# Tuning an antibody Fv against a Mycolicibacter LGFP repeat protein

This antibody Fv covers strands, helices and neighbouring loops on an LGFP repeat-containing protein from Mycolicibacter, a surface where charged side chains surround a small hydrophobic patch. All structures and changes in binding here are computed, not measured.

Target: MISSAVTTPAEESGAASSTEMTGADGKEYTVAGPILAKLDSLDAAAKQSLGEPTGAEQKNPDGGVYQQFDGGVIVHTTRSYVVWGKIRDKWNELGGSQGKLGYPTSDETTNADGTKQTTFEHGVVTWKDGDPEATVTEH

Starting design: VH: QVQLQQSDAELVKPGASVKISCKASGYTFNYLQVHWVKQKPEQGLEWIGYINPYYGWIKYNEKFKGKATLTADKSSSTAYMQLNSLTSEDSAVYFCKMGEKGYWGQGTTLTVSS VL: DIVMTQSQKFMSTSLGNRVSVTCKASQNVKDGVAWFQQKPGQSPKTLIYSATKRNSGVPDRFTGSGSGTDFTLTINNVQSEDLAEYFCQQHYIKPVTFGGGTKLEIK

Folding the sequences together gives this model.
Amino acid sequence: MISSAVTTPAEESGAASSTEMTGADGKEYTVAGPILAKLDSLDAAAKQSLGEPTGAEQKNPDGGVYQQFDGGVIVHTTRSYVVWGKIRDKWNELGGSQGKLGYPTSDETTNADGTKQTTFEHGVVTWKDGDPEATVTEH
Amino acid sequence: QVQLQQSDAELVKPGASVKISCKASGYTFNYLQVHWVKQKPEQGLEWIGYINPYYGWIKYNEKFKGKATLTADKSSSTAYMQLNSLTSEDSAVYFCKMGEKGYWGQGTTLTVSS
Amino acid sequence: DIVMTQSQKFMSTSLGNRVSVTCKASQNVKDGVAWFQQKPGQSPKTLIYSATKRNSGVPDRFTGSGSGTDFTLTINNVQSEDLAEYFCQQHYIKPVTFGGGTKLEIK
């Protein structure tokens, strides 16, 4: 079966797939669609690490969307991923989704040797606990 | 259509404890902070603290740590505030408030009298 | 703690007039300010949030302005039902703090 076109998350366009959420600054931010679904899918520890929204959803010219949180960012193109920590810092330094690495293609995972890894359209960023910066491997 | 319904007025003796409830209807009680505010007659408003049911976070005004305990039950869309070791200084109207836009409960009058 | 100062405790005006209630924060709170109206015997009602945004159902004659440390609630064309006490609140930095209130009387 071929992966299909974008589908609206809920049949009721304004009710089931959107909510107001208290943000880190005490303001209310709309969190909706795939970003809300991704946030709700996180386990409790991950939700707490990500924290409250710090801004509204943003849309890039290429159609990708993202929303900033205290501890990271949720990014959506065809799927949703969290980018955070030292890997996020390095990715942002290189221009984020609009930079040389492009959009994330995975959530952060832990490799067998204990290093953290996130894959991107054009490379991989890894970080070993205790290192001051993450390491980029472009491709 | 969002409404916050607080529990009834309380008349209690010094030294007792009370638990005030704040039930939300017309909205999923999950993603917004619920704040508690104290107002004494002819005095201003004091912030007691908040609970965020989504993250399980609680923040107290330092003045009320040990006096107030905040909890929430997401399944019943109800927030609770327990006030302990009551004195006449605790006599006030207590409000719950949800979100920045301020869905306010109707207030619960607490009278602490010997 | 951030002190929110409403320098006028009482204001008196006539129907149809314009009145401004001011609030000063002791340090920068960005736009994390709300304005409440409380009529005697009632719970507060949020008029303005995020310093300038009118809450749903609030008449256009209420406007909020300011950012940083200086904030103003302006009531145009004052109506008899505007008899109330008005509070500012900052929620940018915890603890949340309120202004002391301004009572508006209508002659």
């Amino acid at each position: 079966m071929i992966s299909s076109a974008v589908t609206t998350p809920a049949e009721e366009s304004g009710a089931a797939s959107s909510t107001e959420m208290t943000g880190a600054d005490g303001k209310e931010y709309t969190v909706a669609g795939p970003i809300l679904a991704k946030l709700d899918s996180l386990d409790a520890a991950a939700k707490q690490s990500l924290g409250e929204p710090t801004g509204a959803e943003q849309k890039n010219p290429d159609g990708g969307v993202y929303q900033q949180f205290d501890g990271g960012v949720i990014v959506h193109t065809t799927r949703s991923y969290v980018v955070w920590g030292k890997i996020r810092d390095k990715w942002n330094e290189l221009g984020g989704s609009q930079g040389k690495l492009g959009y994330p293609t995975s959530d952060e995972t832990t490799n067998a040797d204990g290093t953290k890894q996130t894959t991107f359209e054009h490379g991989v960023v890894t970080w070993k606990d205790g290192d001051p910066e993450a390491t980029v491997t472009e491709h | 259509q969002v409404q916050l319904q607080q529990s009834d007025a309380e008349l209690v003796k010094p030294g007792a404890s009370v638990k005030i409830s704040c039930k939300a209807s017309g909205y999923t009680f999950n993603y917004l902070q619920v704040h508690w505010v104290k107002q004494k007659p002819e005095q201003g408003l004091e912030w007691i603290g908040y609970i965020n049911p989504y993250y399980g976070w609680i923040k107290y005004n330092e003045k009320f740590k040990g006096k107030a305990t905040l909890t929430a039950d997401k399944s019943s869309s109800t927030a609770y505030m327990q006030l302990n070791s009551l004195t006449s200084e605790d006599s006030a109207v207590y409000f719950c408030k949800m979100g920045e836009k301020g869905y306010w409960g109707q207030g619960t009058t607490l009278t602490v009298s010997s | 703690d951030i002190v929110m100062t409403q320098s006028q405790k009482f204001m008196s005006t006539s129907l149809g007039n314009r009145v401004s209630v001011t609030c000063k924060a002791s340090q920068n709170v960005k736009d994390g300010v709300a304005w409440f109206q409380q009529k005697p015997g009632q719970s507060p009602k949020t008029l303005i949030y995020s310093a300038t945004k009118r809450n749903s159902g609030v008449p256009d004659r209420f406007t909020g302005s300011g950012s940083g440390t200086d904030f103003t609630l302006t009531i145009n064309n004052v109506q008899s039902e505007d008899l109330a006490e008005y509070f500012c609140q900052q929620h940018y930095i915890k603890p949340v703090t309120f202004g002391g209130g301004t009572k508006l009387e209508i002659k």

Numbering is sequential along each chain. Binder residues are marked heavy or light; the rest belong to the target.

## 1. Heavy 31, 33, 54 and 99

The first mutant changes heavy tyrosine 31 to tryptophan, glutamine 33 to isoleucine, tyrosine 54 to phenylalanine and glycine 99 to arginine. Both tyrosines hydrogen-bond to Asp40, the glutamine bonds to Glu52, and the glycine grazes Glu28.

These swaps are predicted to leave a much weaker binder. No reliable pose emerges, though removing three polar partners of the target's acids plausibly contributes.

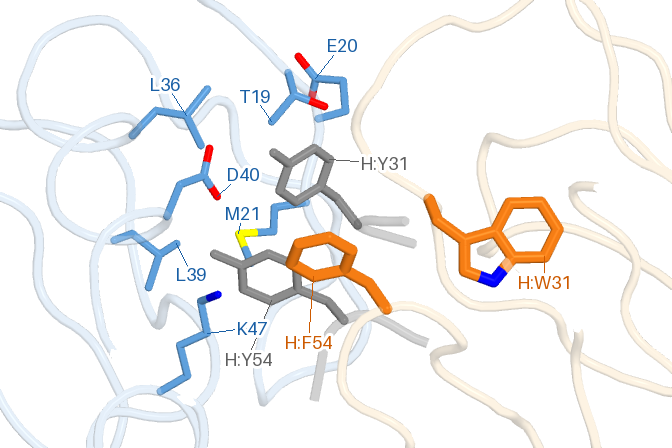
Heavy tyrosine 31 to tryptophan and tyrosine 54 to phenylalanine, overlaid on the earlier pose near Asp40, with old side chains gray, new ones orange and target residues blue. Only one of the repeated predictions is pictured each time, with dashes for its possible hydrogen bonds; only those that persist from model to model count as bonds in the text.

## 2. Heavy 27 and 55

Next come heavy tyrosine 27 to threonine and tyrosine 55 to arginine. The former brushes Thr19; the latter lies against Met21, Lys47, Gly51 and Glu52.

Predicted binding drops. The arginine gains a salt bridge to Asp70, perhaps too little to offset hydrogen bonds lost elsewhere to Asp40 and Glu52.

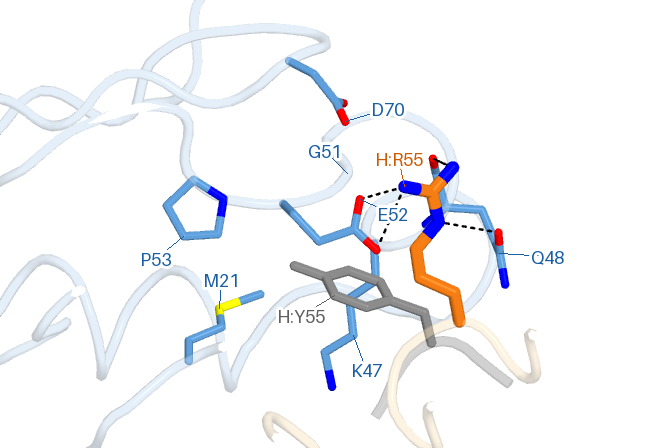
Heavy tyrosine 55 to arginine, with Gly51, Glu52 and Asp70.

## 3. Heavy 54, 55 and 99, light 31

This mutant combines heavy tyrosine 54 to serine, tyrosine 55 to valine and glycine 99 to serine with light aspartate 31 to glutamate. The rings cover Met21 and Lys47, the glycine borders Glu28, and the aspartate pairs with Lys27.

It shows greatly reduced binding in the model, with no dependable placement. Losing both rings may strip away too much packing.

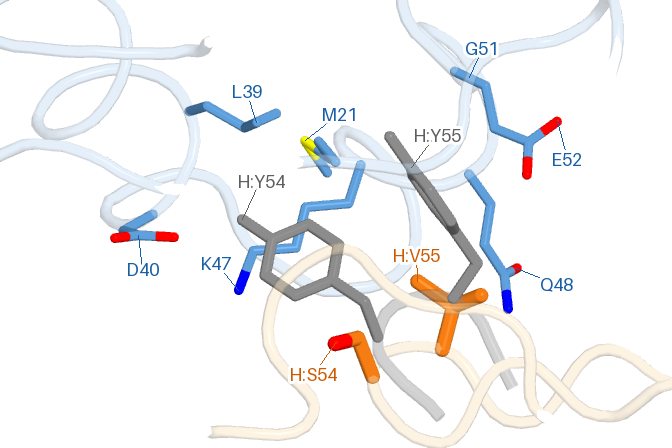
Heavy tyrosine 54 to serine and tyrosine 55 to valine, overlaid near Met21 and Lys47.

## 4. Heavy 27, 31, 55 and 57

The substitutions are heavy tyrosine 27 to tryptophan, tyrosine 31 to aspartate, tyrosine 55 to phenylalanine and tryptophan 57 to proline. Their original contacts include Thr19, Met21, Asp40 and Glu52.

The set seems to diminish predicted affinity sharply. The pose is uncertain, but an acid beside Asp40 and a proline constraining the loop are both suspects.

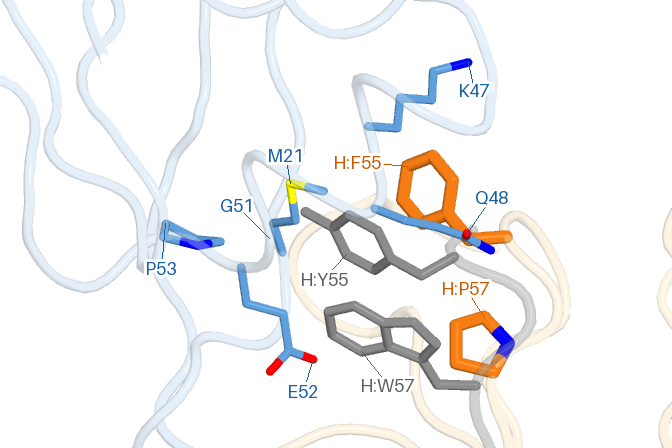
Heavy tyrosine 55 to phenylalanine and tryptophan 57 to proline, overlaid near Gln48 and Glu52.

## 5. Heavy 55

Heavy tyrosine 55 to threonine removes the ring spanning Met21, Lys47, Gly51 and Glu52.

The swap is expected to make a stronger binder, and it becomes the best design so far. Threonine touches only Gly51, but heavy Trp57 reaches Asp70 and the Gln48 backbone, while heavy Gln33 bonds to Gly23. A smaller residue may let its neighbours settle.

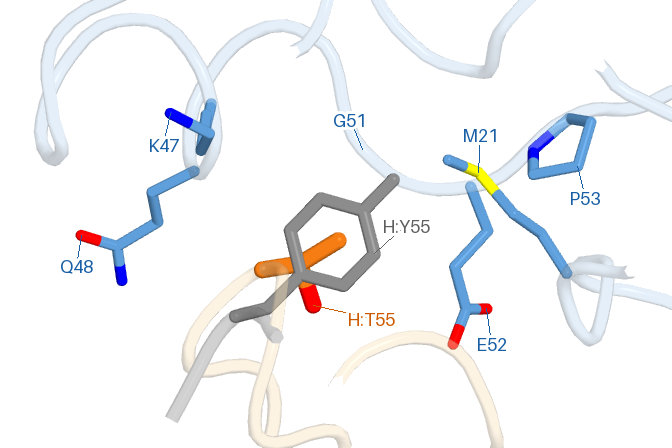
Heavy tyrosine 55 to threonine, with Met21, Gln48 and Gly51.

## 6. Heavy 56, light 91

Heavy glycine 56 to isoleucine accompanies light histidine 91 to tyrosine. The glycine skims Gln48; the histidine contacts Gly26, Lys27 and the Asp25 backbone.

Computed binding rises, and both substitutions carry forward. The contacts don't explain why: isoleucine finds no steady partner, and tyrosine retains only Gly26.

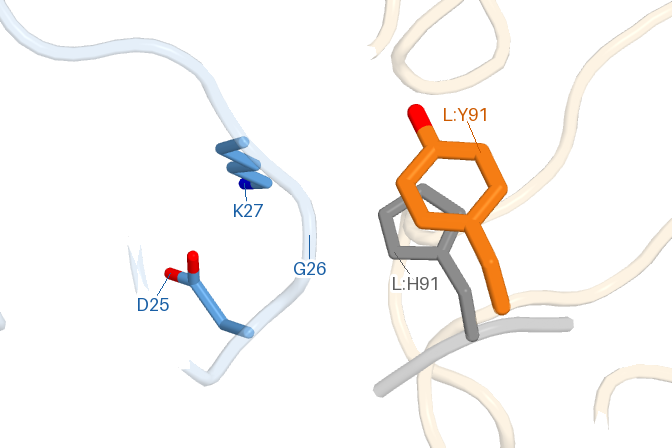
Light histidine 91 to tyrosine, with Asp25, Gly26 and Lys27.

## 7. Heavy 33 and 99

Here heavy glutamine 33 to aspartate joins heavy glycine 99 to alanine. The glutamine bonds to Thr22 and Glu52, while the glycine hardly reaches Thr22 and Glu28.

The mutant shows far poorer predicted binding. The pose shifts, with aspartate engaging Thr22 and alanine meeting Glu28. The Glu52 bond disappears, plausibly because a carboxylate cannot replace glutamine as a donor.

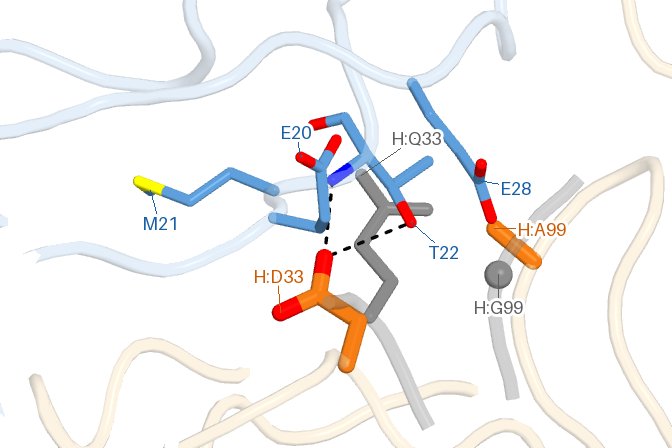
Heavy glutamine 33 to aspartate and glycine 99 to alanine near Thr22 and Glu28, with the old binder overlaid on the new pose.

## 8. Heavy 54 and 57

Heavy tyrosine 54 to leucine and tryptophan 57 to valine replace two aromatics. The first rests against Met21, Leu39 and Lys47, the second against Gly51, Glu52 and Asp70.

The pair appears to cut modelled affinity severely, leaving no trustworthy pose. The smaller side chains probably cover too little surface.

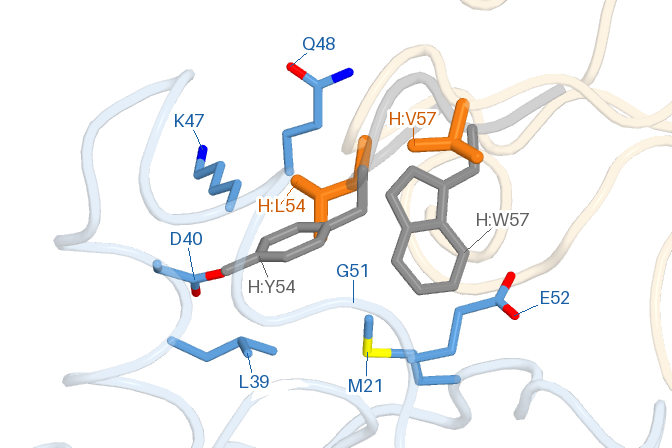
Heavy tyrosine 54 to leucine and tryptophan 57 to valine, overlaid near Leu39 and Glu52.

## 9. Heavy 27, 31, 32 and 55

This mutant takes heavy tyrosine 27 to asparagine, tyrosine 31 to arginine, leucine 32 to proline and threonine 55 to tyrosine. Heavy Tyr27 has no steady contact, and heavy Tyr31 covers the hydrophobic patch and bonds to Asp40. The leucine touches Glu20, Met21 and Glu28, and the threonine touches Gly51.

Together they yield a stronger predicted binder, now the best design so far. In a shifted pose, arginine forms a salt bridge with Asp40, and the restored tyrosine bonds to that acid while covering Met21, Leu39 and Lys47. Proline makes little contact, but heavy Phe29 and Asn30 gain bonds to target Thr19 and Glu20. The benefit may come from the whole rearrangement.

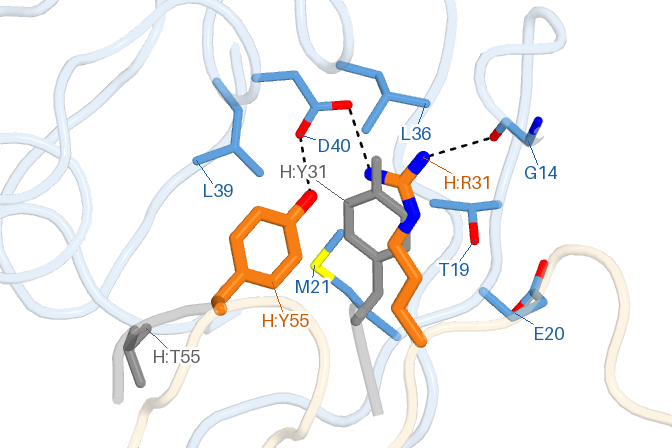
Heavy tyrosine 31 to arginine and threonine 55 to tyrosine, with Met21, Leu39 and Asp40.

## 10. Heavy 31, light 31

Heavy arginine 31 to serine and light aspartate 31 to glutamate alter the salt-bridge partners of Asp40 and Lys27, respectively.

Modelled binding falls steeply. Both bridges vanish, as do neighbouring bonds to Thr19 and Glu20. Serine lacks the charge and reach, while glutamate may be too long.

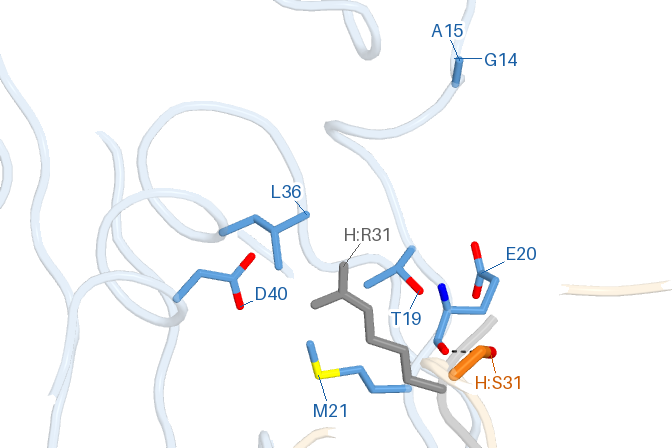
Heavy arginine 31 to serine, with Thr19, Glu20 and Asp40.

## 11. Heavy 50

Heavy tyrosine 50 to phenylalanine changes a residue that leans on Glu52 and hydrogen-bonds to it.

This mutant shows greatly reduced computed binding and no reliable pose. Only the hydroxyl is gone, suggesting that its bond to Glu52 is an anchor.

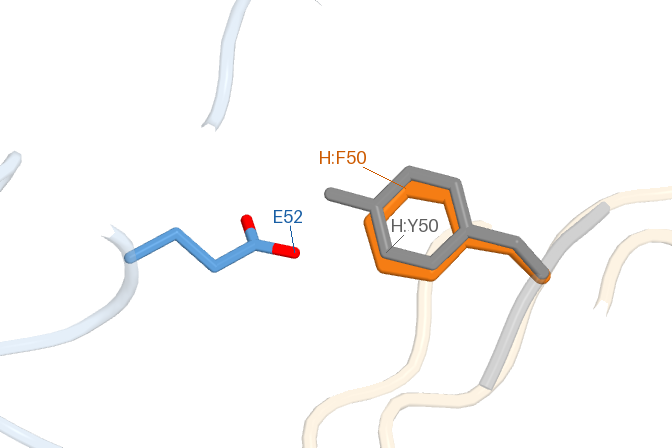
Heavy tyrosine 50 to phenylalanine, overlaid beside Glu52.

## 12. Light 50

Light serine 50 to glycine trims a residue that just brushes Lys27.

It seems to leave predicted affinity about intact, and serine stays. The pose shifts and glycine makes no lasting contact, so the original touch probably contributes little.

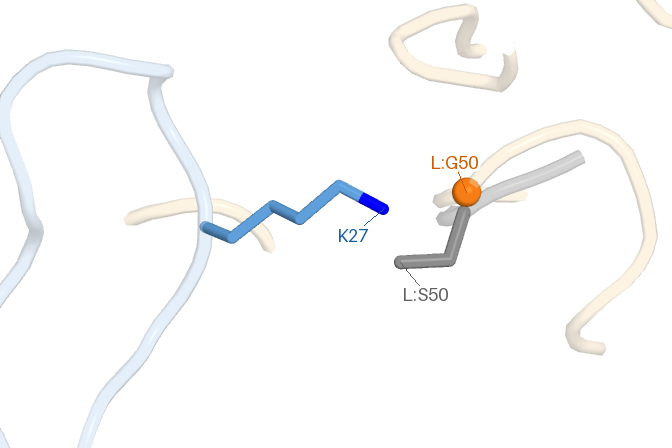
Light serine 50 to glycine, with Lys27.

## 13. Heavy 100, light 50

Heavy glutamate 100 to arginine comes with light serine 50 to valine. The glutamate lies along Lys27 and makes backbone-mediated bonds with Glu28; the serine grazes Lys27.

The swaps are expected to leave a far weaker binder. Arginine touches Glu28 without those bonds, and valine remains peripheral. Positive charge near Lys27 may add repulsion.

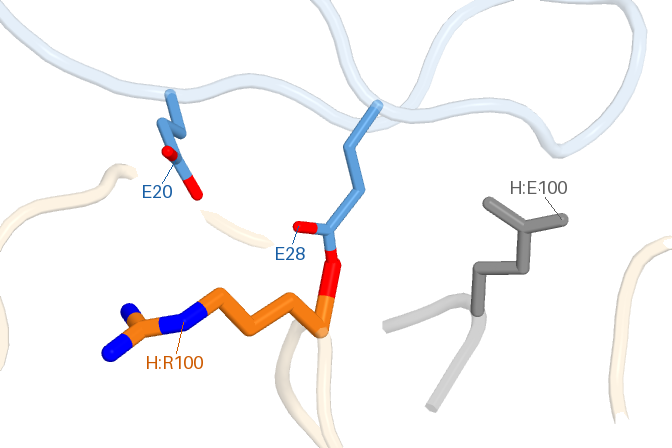
Heavy glutamate 100 to arginine near Glu20 and Glu28, with the old binder overlaid on the new pose.

## 14. Light 91 and 94

The substitutions are light tyrosine 91 to phenylalanine and lysine 94 to tyrosine. The original ring sits on Gly26, and the lysine bonds to the Ala24 backbone.

Predicted binding drops sharply. Phenylalanine keeps Gly26, but the Ala24 bond goes, along with heavy-chain bonds to Glu28 and Glu52. Losing lysine's flexible donor may matter, though neither substitution is isolated.

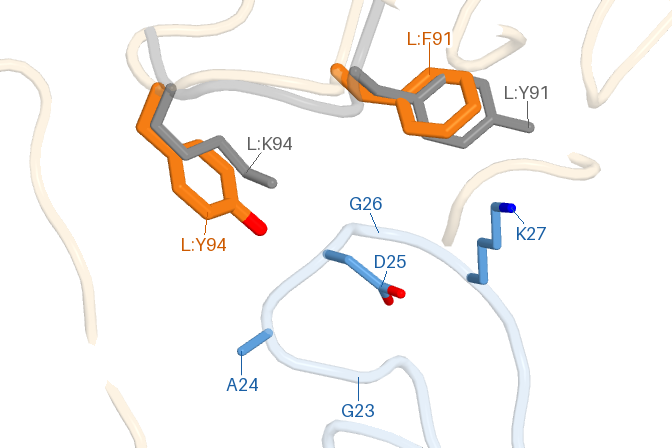
Light tyrosine 91 to phenylalanine and lysine 94 to tyrosine, with Ala24 and Gly26.

## 15. Heavy 55, light 31

Heavy tyrosine 55 to asparagine is paired with light aspartate 31 to glycine. The tyrosine contacts Met21, Leu39, Asp40 and Lys47, and the aspartate pairs with Lys27.

The mutant shows much weaker modelled binding and no settled pose. Since threonine is tolerated at heavy 55 earlier, the cause may be the ring's new role, removal of the light-chain charge, or both.

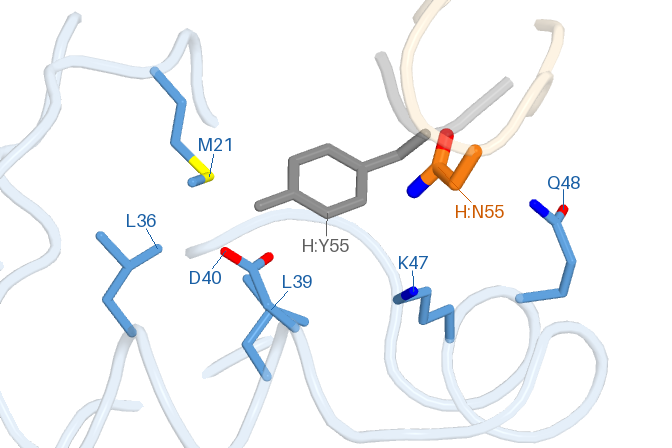
Heavy tyrosine 55 to asparagine, overlaid near Met21, Leu39 and Asp40.

## What the predictions favor

Mutant 9 is the overall best, with a confidently modelled interface and far better predicted binding than the start. It carries heavy Asn27, Arg31, Pro32 and Ile56 plus light Tyr91, with heavy Tyr55 restored.

Final design: VH: QVQLQQSDAELVKPGASVKISCKASGNTFNRPQVHWVKQKPEQGLEWIGYINPYYIWIKYNEKFKGKATLTADKSSSTAYMQLNSLTSEDSAVYFCKMGEKGYWGQGTTLTVSS VL: DIVMTQSQKFMSTSLGNRVSVTCKASQNVKDGVAWFQQKPGQSPKTLIYSATKRNSGVPDRFTGSGSGTDFTLTINNVQSEDLAEYFCQQYYIKPVTFGGGTKLEIK

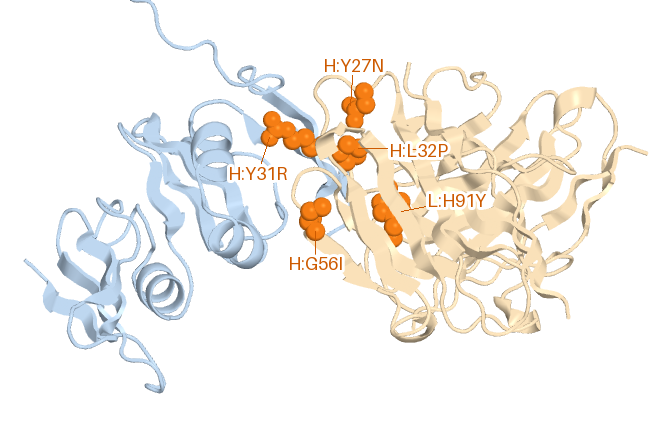
The final complex, with the target pale blue, the binder pale orange and side chains that differ from the start as orange spheres.

The predictions favor donors facing the target's acids: heavy Arg31 and Tyr55 for target Asp40, and heavy Gln33 and Tyr50 for target Glu52. In this pose they also favor aromatics at heavy 55 and 57 over Met21 and Leu39, acidic light Asp31 and heavy Glu100 beside Lys27, and light Lys94 reaching the Ala24 backbone.

They argue against stripping out neighbouring aromatics together, or removing or reversing those charges. Most of that evidence comes from combined substitutions; the clearest single lesson is to keep the hydroxyl of heavy Tyr50.